Q: The target is an archaeal Asn/Gln amidotransferase domain-containing protein, or one domain of it: MAITSEQYFYALNGAVLKNKNDLLEFLKTVDSSTFKHHVNLEKNDFANWIDGVLKEKRLAKKISQTNNPEEMINYIGETIKQKDQKKMDKKSVITLLVNSING

The starting binder is a nanobody, numbered sequentially: QVQLVESGGGLVQAGGSLRLSCAASGRSFSDYNMGWFRQAPGKERDIVAAIFPDGGRTYYADSVKGRFTISRDNAKNTVYLQMNSLKPEDTAVYYCNAFESGPFGSSESRSWGQGTQVTVSS

Predicted structure:
Amino acid sequence: MAITSEQYFYALNGAVLKNKNDLLEFLKTVDSSTFKHHVNLEKNDFANWIDGVLKEKRLAKKISQTNNPEEMINYIGETIKQKDQKKMDKKSVITLLVNSING
Amino acid sequence: QVQLVESGGGLVQAGGSLRLSCAASGRSFSDYNMGWFRQAPGKERDIVAAIFPDGGRTYYADSVKGRFTISRDNAKNTVYLQMNSLKPEDTAVYYCNAFESGPFGSSESRSWGQGTQVTVSS
Repeated sequence: MAITSEQYFYALNGAVLKNKNDLLEFLKTVDSSTFKHHVNLEKNDFANWIDGVLKEKRLAKKISQTNNPEEMINYIGETIKQKDQKKMDKKSVITLLVNSING
Repeated sequence: QVQLVESGGGLVQAGGSLRLSCAASGRSFSDYNMGWFRQAPGKERDIVAAIFPDGGRTYYADSVKGRFTISRDNAKNTVYLQMNSLKPEDTAVYYCNAFESGPFGSSESRSWGQGTQVTVSS
């Protein structure tokens, strides 16, 4: 769901993140000092945003347990792939039901 | 807590210009992102522009890019919005806000003031 600008993530380097895809692309190129401002021993702003704003609690938990941006990229990318795969799986199930295929 | 007072609104014909000011009081102005938001009747309040503490990094909504310029004067605890080439769709109440980097809702300044009205006639 689209969120409002009062729910956006305003990164230290000036990037404005409006959704999970924006976060994914941001993490691919973010400089180390900006990343460490948002993720350090005291806080994980990305996990907090994913939980409180995007409402993806399982992803937020995974993100909160790492300080490695490449791990975060992988976890976020997996949720995008899983959404696409669920879409395809639902379509495939409908096709199988029409063809009366049952294992 | 940061207190913010917007000023500089008014009535202007399309194509005209206005300069908004936001005077901030309270501690640590220079540590905050500053943003201008606007709300037209019946619409949600939406960001117009933001300026970050590190001097020059800015964000603009697509609808105002090339027409509006945000700036800040940390010595005066003031943020400005220069609005050029105004259009009737820019008509709104304009608010400033001070917020920390990260999710917007983590900002100390969570209350909104009265704002300043901008009316652009055709």

Where do they meet?

A: The binder's CDR3 lies along the target's Tyr8 to Leu12, CDR2 covers its Asn13 to Lys18, and framework residues meet its helical Ser5 and Glu6. All structures and binding effects here are computed, not measured.

Q: The binder's Gly105, in CDR3, only grazes target Glu6. With Gly105→Leu, is it predicted to hold on any differently?

A: Not really; predicted binding is about the same. Leucine rests against target Asn48 and Gly52, but the salt bridge from binder Arg45 to target Glu6 disappears, perhaps cancelling any gain. The starting design remains the current lead.

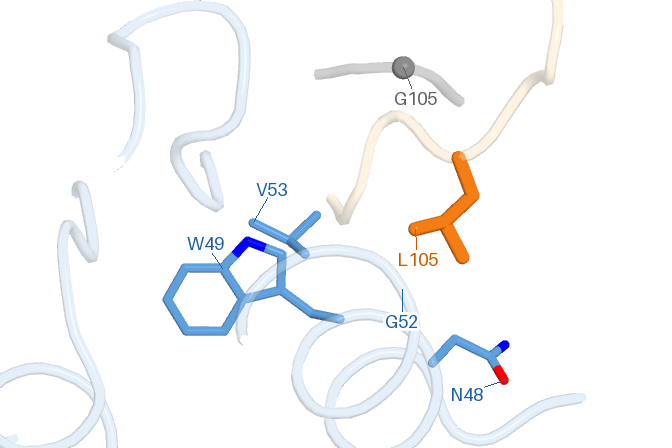
Gly105→Leu near target Asn48, Trp49 and Gly52, with the old binder laid onto the new pose (old side chain gray, new orange, target blue). The close-ups each come from a single predicted structure, whose polar contacts are dashed; the text follows the consensus of the predictions, so the two can differ.

Q: In CDR3, Gly102 makes a backbone-to-backbone hydrogen bond with target Tyr10. Is Gly102→Gln predicted to bind more tightly than the current lead?

A: No, far less tightly in the prediction, with no reliable pose. Pairing this closely with the target's strand may leave no room for a side chain.

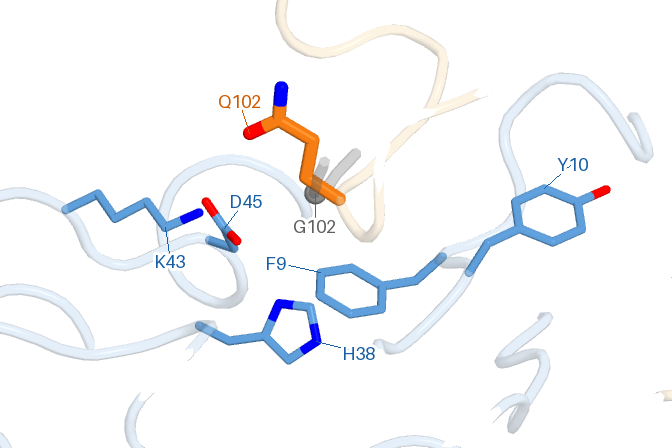
Gly102→Gln near target Phe9, Tyr10 and Asp45.

Q: Its neighbour Ser101 lies against target Leu12. Any benefit from Ser101→Thr?

A: None; it is a predicted liability. Threonine touches target Ala11 and Leu12 and hydrogen-bonds to target His37, so the contacts don't explain the loss. Its branched side chain may strain the loop.

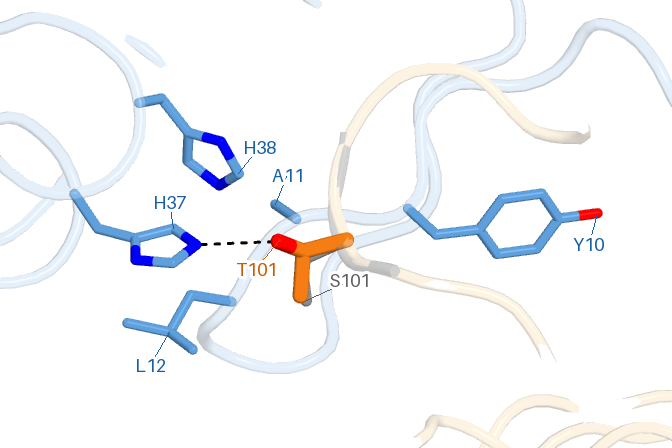
Ser101→Thr near target Ala11, Leu12 and His37.

Q: CDR2's Arg57 leans on target Asn13 and hydrogen-bonds to the backbone there and at Leu12. CDR3's Phe104 packs against target Glu6 and Tyr10 and pairs backbones with target Tyr8. What does Arg57→Ser/Phe104→Pro do to computed affinity?

A: It sharply reduces predicted affinity, leaving no dependable pose. Proline has neither an aromatic ring nor a backbone NH, making it a suspect, but this mutant cannot separate the changes.

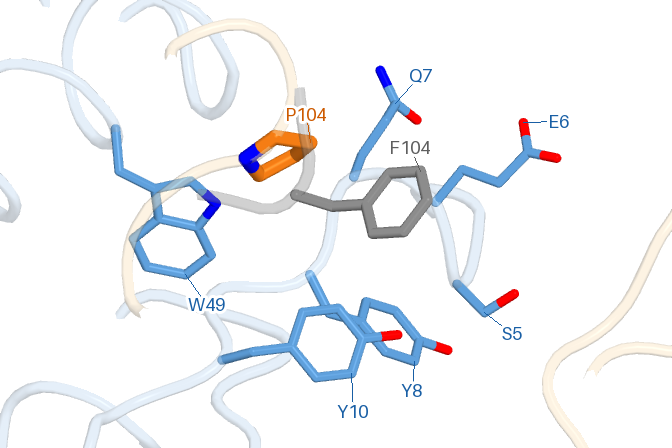
Phe104→Pro near target Glu6, Tyr8 and Tyr10.

Q: Back at Ser101, beside target Leu12, is Ser101→Val predicted to bind weaker or stronger?

A: Much weaker, most likely; the model finds no convincing pose. Valine branches like threonine but lacks its hydroxyl, suggesting this spot prefers something small and polar.

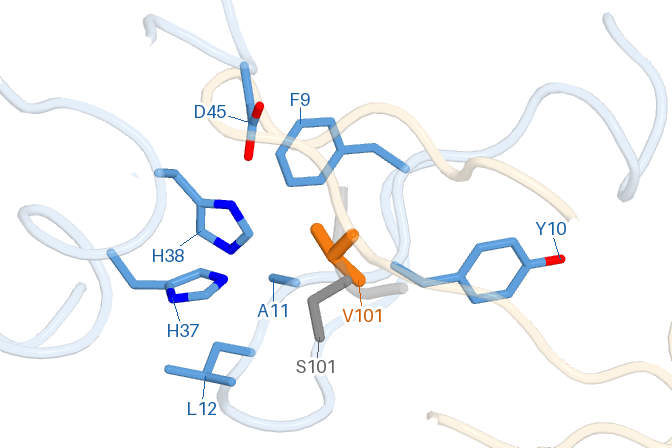
Ser101→Val laid onto the earlier pose, near target Ala11, Leu12 and His37.

Q: CDR2's Asp54 has no steady contact, while Arg57 bonds to the backbone of target Leu12 and Asn13. With Asp54→Tyr/Arg57→Ser, does the modelled hold change?

A: Yes, it is predicted to hold better, and this becomes the current lead. Tyrosine packs against target Leu12, plausibly covering a greasy surface, while serine keeps a hydrogen bond to the backbone of target Asn13. Neither change can take the credit alone.

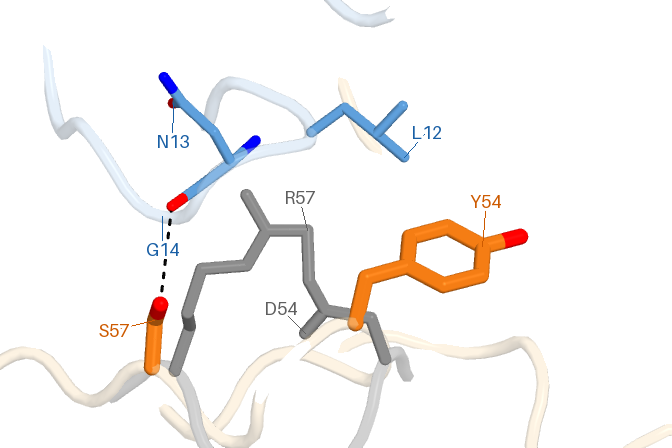
Asp54→Tyr/Arg57→Ser near target Leu12, Asn13 and Gly14.

Q: Tyr59, also in CDR2, rests on target Val16 and Lys18 and hydrogen-bonds to that lysine. Is Tyr59→Trp expected to bind more tightly?

A: No, far less tightly by prediction, and its placement is uncertain. Tryptophan lacks the hydroxyl and may be too broad to fit.

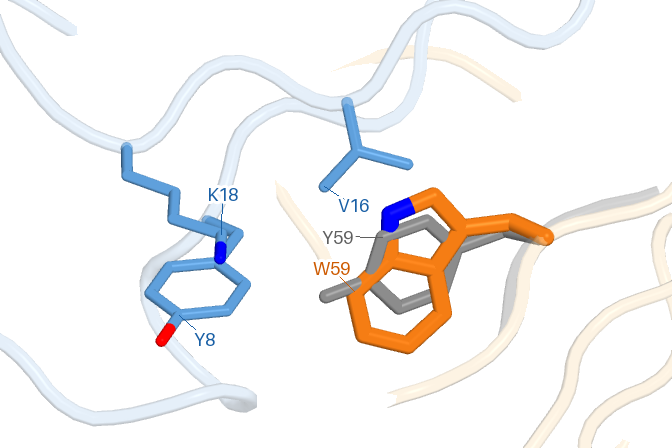
Tyr59→Trp near target Tyr8, Val16 and Lys18.

Q: CDR3's Arg110 makes no lasting contact. Any benefit from Arg110→Trp?

A: No predicted benefit, no harm. Tryptophan doesn't engage the target either, so the position probably lies outside the interface. The current lead stays.

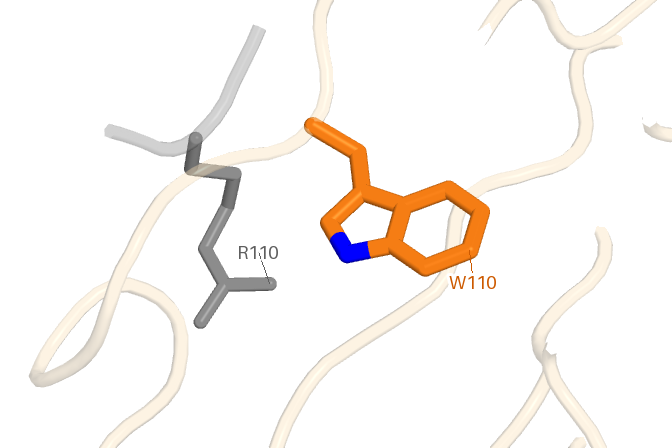
Arg110→Trp, with no target residue close enough to draw.

Q: Phe104 engages target Glu6, Tyr8 and Tyr10, and Gly105 brushes that Glu6. What does Phe104→Ser/Gly105→Leu do to modelled affinity?

A: It reduces predicted affinity. Leucine packs against target Glu6 and pairs with its backbone, but serine touches only target Gln7. Losing the ring's packing and the bond to target Tyr8 probably outweighs those additions.

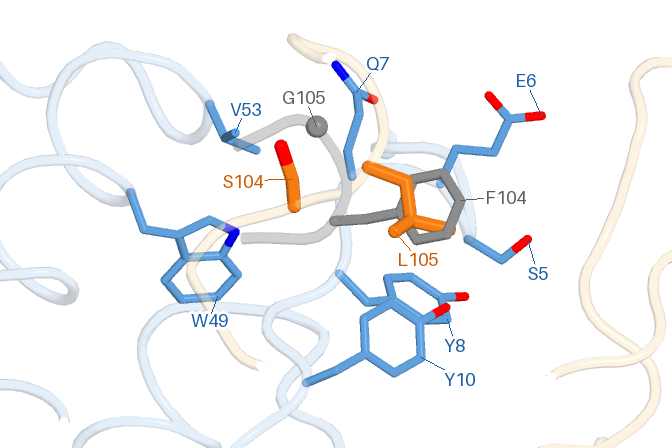
Phe104→Ser/Gly105→Leu near target Glu6, Gln7, Tyr8 and Tyr10.

Q: Tyr59 covers target Val16 and Lys18, and Phe104 covers target Glu6 and Tyr10. Would Tyr59→Glu/Phe104→Asn be expected to bind weaker or stronger?

A: Far weaker, the prediction says, with no trustworthy pose. Glutamate could in principle attract the lysine, but both changes trade aromatic surface for smaller polar groups. Either could be responsible.

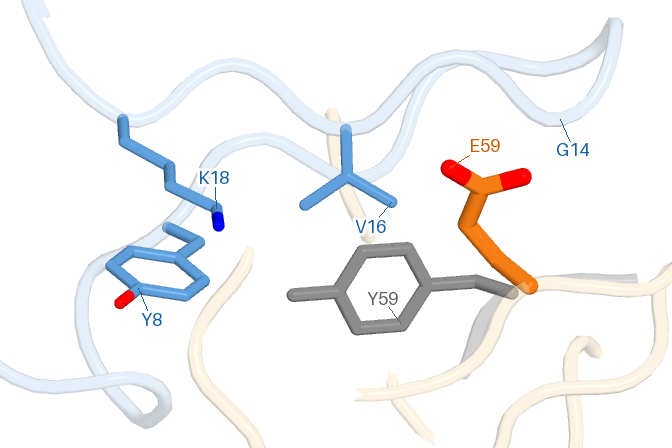
Tyr59→Glu laid onto the earlier pose, near target Val16 and Lys18.

Q: Phe104 also has that backbone bond to target Tyr8. With Phe104→Ile alone, is the binder expected to hold on differently?

A: Yes, it loses hold in the prediction. Isoleucine still packs against target Glu6 and Tyr10, but the backbone bond is gone. Hydrophobicity alone seems insufficient; phenylalanine's flat shape may help seat the loop.

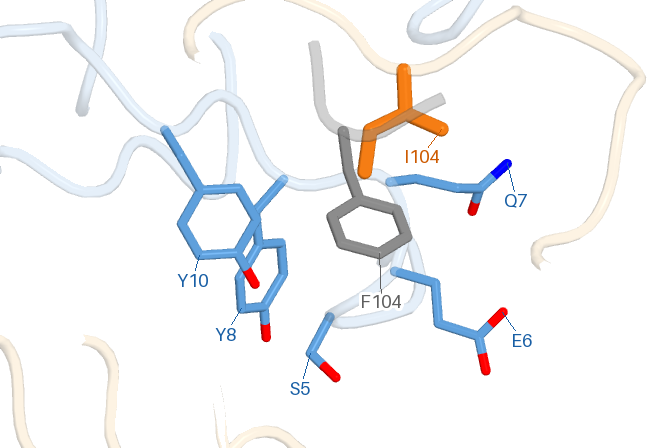
Phe104→Ile near target Glu6, Tyr8 and Tyr10.

Q: CDR1's Asn33 makes only glancing contact with target Tyr10. Does Asn33→Val bind more tightly in the model?

A: No, it is predicted to bind far less tightly, without a reliable pose. So faint a contact doesn't explain that; asparagine may support the binder's own loops.

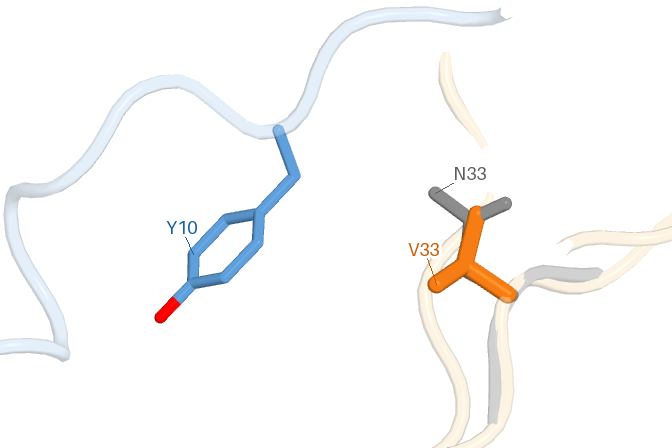
Asn33→Val laid onto the earlier pose, near target Tyr10.

Q: Gly102 and Phe104 pair with the backbone of target Tyr10 and Tyr8, respectively. Any benefit from Gly102→Tyr/Phe104→His?

A: None; the pair is a severe predicted liability, with no credible pose. Crowding at 102 would fit the glutamine result, though the more polar ring at 104 may contribute.

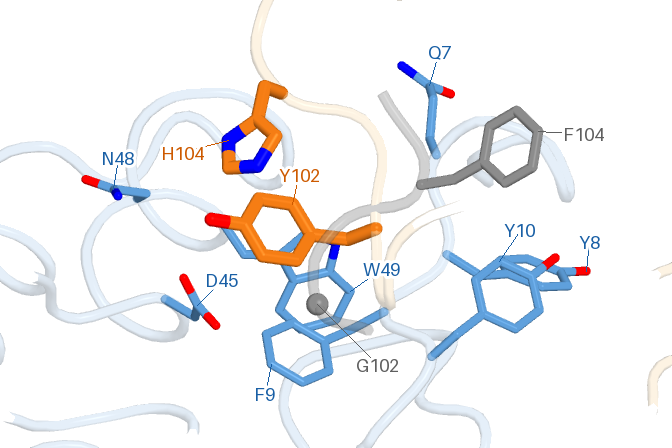
Gly102→Tyr/Phe104→His laid onto the earlier pose, near target Tyr8, Phe9 and Tyr10.

Q: Between them, Pro103 nestles against target Phe9, Asp45 and Trp49. What does Pro103→Asp do to predicted affinity?

A: It greatly reduces computed affinity, and no clear pose emerges. Aspartate would bring negative charge to an aromatic patch beside another aspartate, while giving up proline's rigidity.

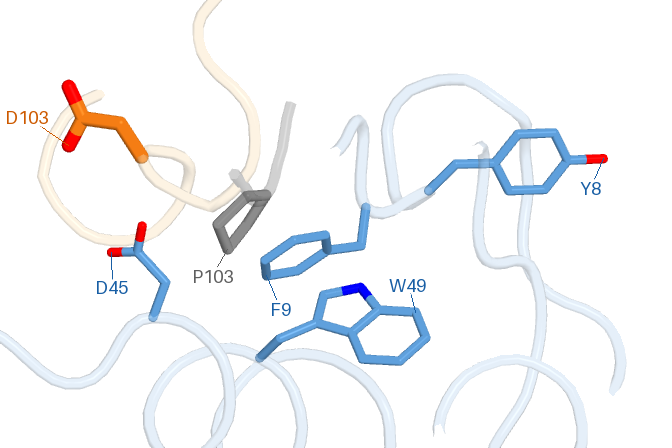
Pro103→Asp laid onto the earlier pose, near target Phe9, Asp45 and Trp49.

Q: Gly105 still just skims target Glu6. On the current lead, with Tyr54 and Ser57, is Gly105→Leu predicted to bind weaker or stronger?

A: Much stronger, by prediction, and it becomes the current lead. Leucine now packs against target Glu6 and Gln7, and binder Arg45 keeps its salt bridge. The same change was neutral in the starting design, so its value seems to depend on how the rest of the binder sits. It also points to Ser104 as the problem in Phe104→Ser/Gly105→Leu.

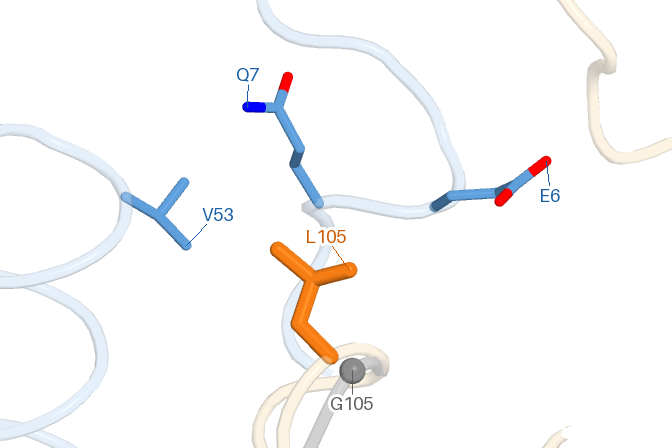
Gly105→Leu near target Glu6, Gln7 and Val53.

Q: Leu105 lies against target Glu6 and Gln7, and Gly102 pairs with target Tyr10. With Gly102→Phe/Leu105→Ile, does the computed hold change?

A: Yes, it is predicted to lose hold badly, with no dependable pose. Bulk at 102 is again the likely cause, though isoleucine's own effect is unknown.

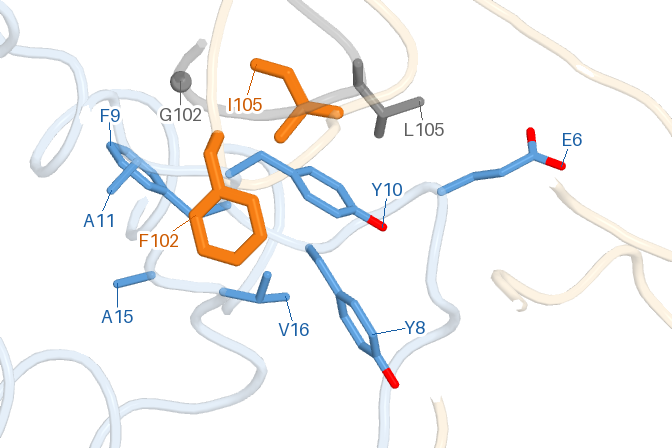
Gly102→Phe/Leu105→Ile laid onto the earlier pose, near target Glu6, Phe9 and Tyr10.

Q: CDR3's Phe99 and Phe104 both press on target Tyr10, with Phe104 also meeting target Glu6 and Tyr8. Is Phe99→Leu/Phe104→Tyr predicted to bind more tightly?

A: No, far less tightly in the model, which cannot place it with confidence. Losing one ring or adding a hydroxyl to the other could disturb packing around target Tyr10; the effects can't be separated.

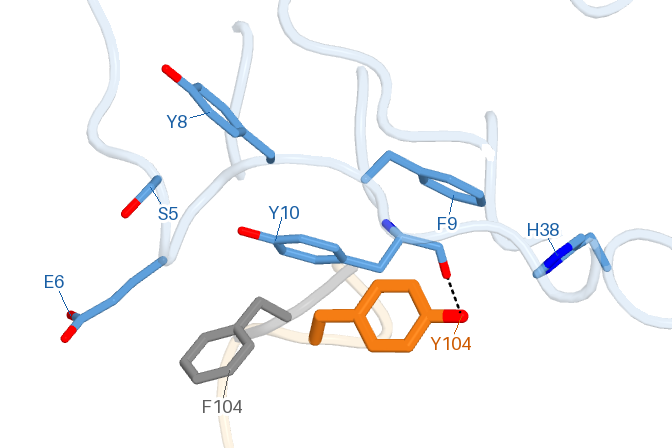
Phe104→Tyr near target Glu6, Tyr8 and Tyr10.

Q: Which design is best overall?

A: The one carrying Asp54→Tyr/Arg57→Ser/Gly105→Leu: QVQLVESGGGLVQAGGSLRLSCAASGRSFSDYNMGWFRQAPGKERDIVAAIFPYGGSTYYADSVKGRFTISRDNAKNTVYLQMNSLKPEDTAVYYCNAFESGPFLSSESRSWGQGTQVTVSS

It has a confidently modelled interface and is predicted to bind far better than the start. Tyr54 and Ser57 show no steady contacts in this final model, so how they help remains uncertain.

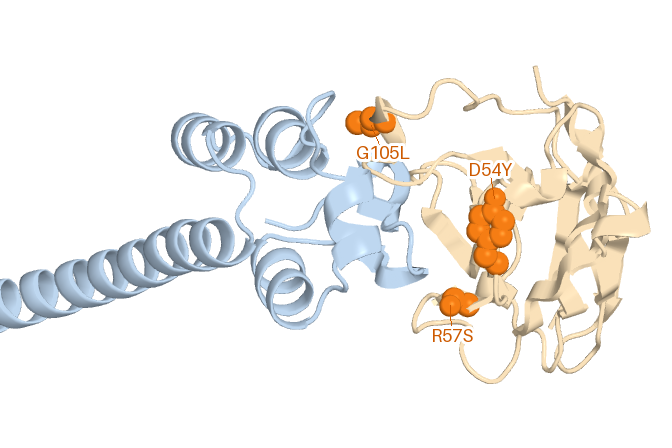
The final complex, target pale blue and binder pale orange, with side chains that differ from the start as orange spheres.

Q: What does this target want from a binder?

A: The predictions favor a CDR3 that pairs with the backbone of target Tyr8 and Tyr10. That means small, polar Ser101, side-chain-free Gly102, Pro103 against the target's aromatic patch, and the flat, nonpolar ring of Phe104. With Tyr54 and Ser57 in CDR2, they also favor Leu105 against target Glu6 and Gln7.

Around that core, the favored design keeps Asn33, Phe52 and Phe99 near target Tyr10, and Tyr59 on target Val16 and Lys18. Its framework Arg45, Asp46, Ile47 and Trp112 hold target Ser5 and Glu6, though those positions were never varied.

The predictions argue against valine at 33, branching at 101, bulk at 102, negative charge at 103, and replacing Tyr59 or Phe104, even with another hydrophobic residue.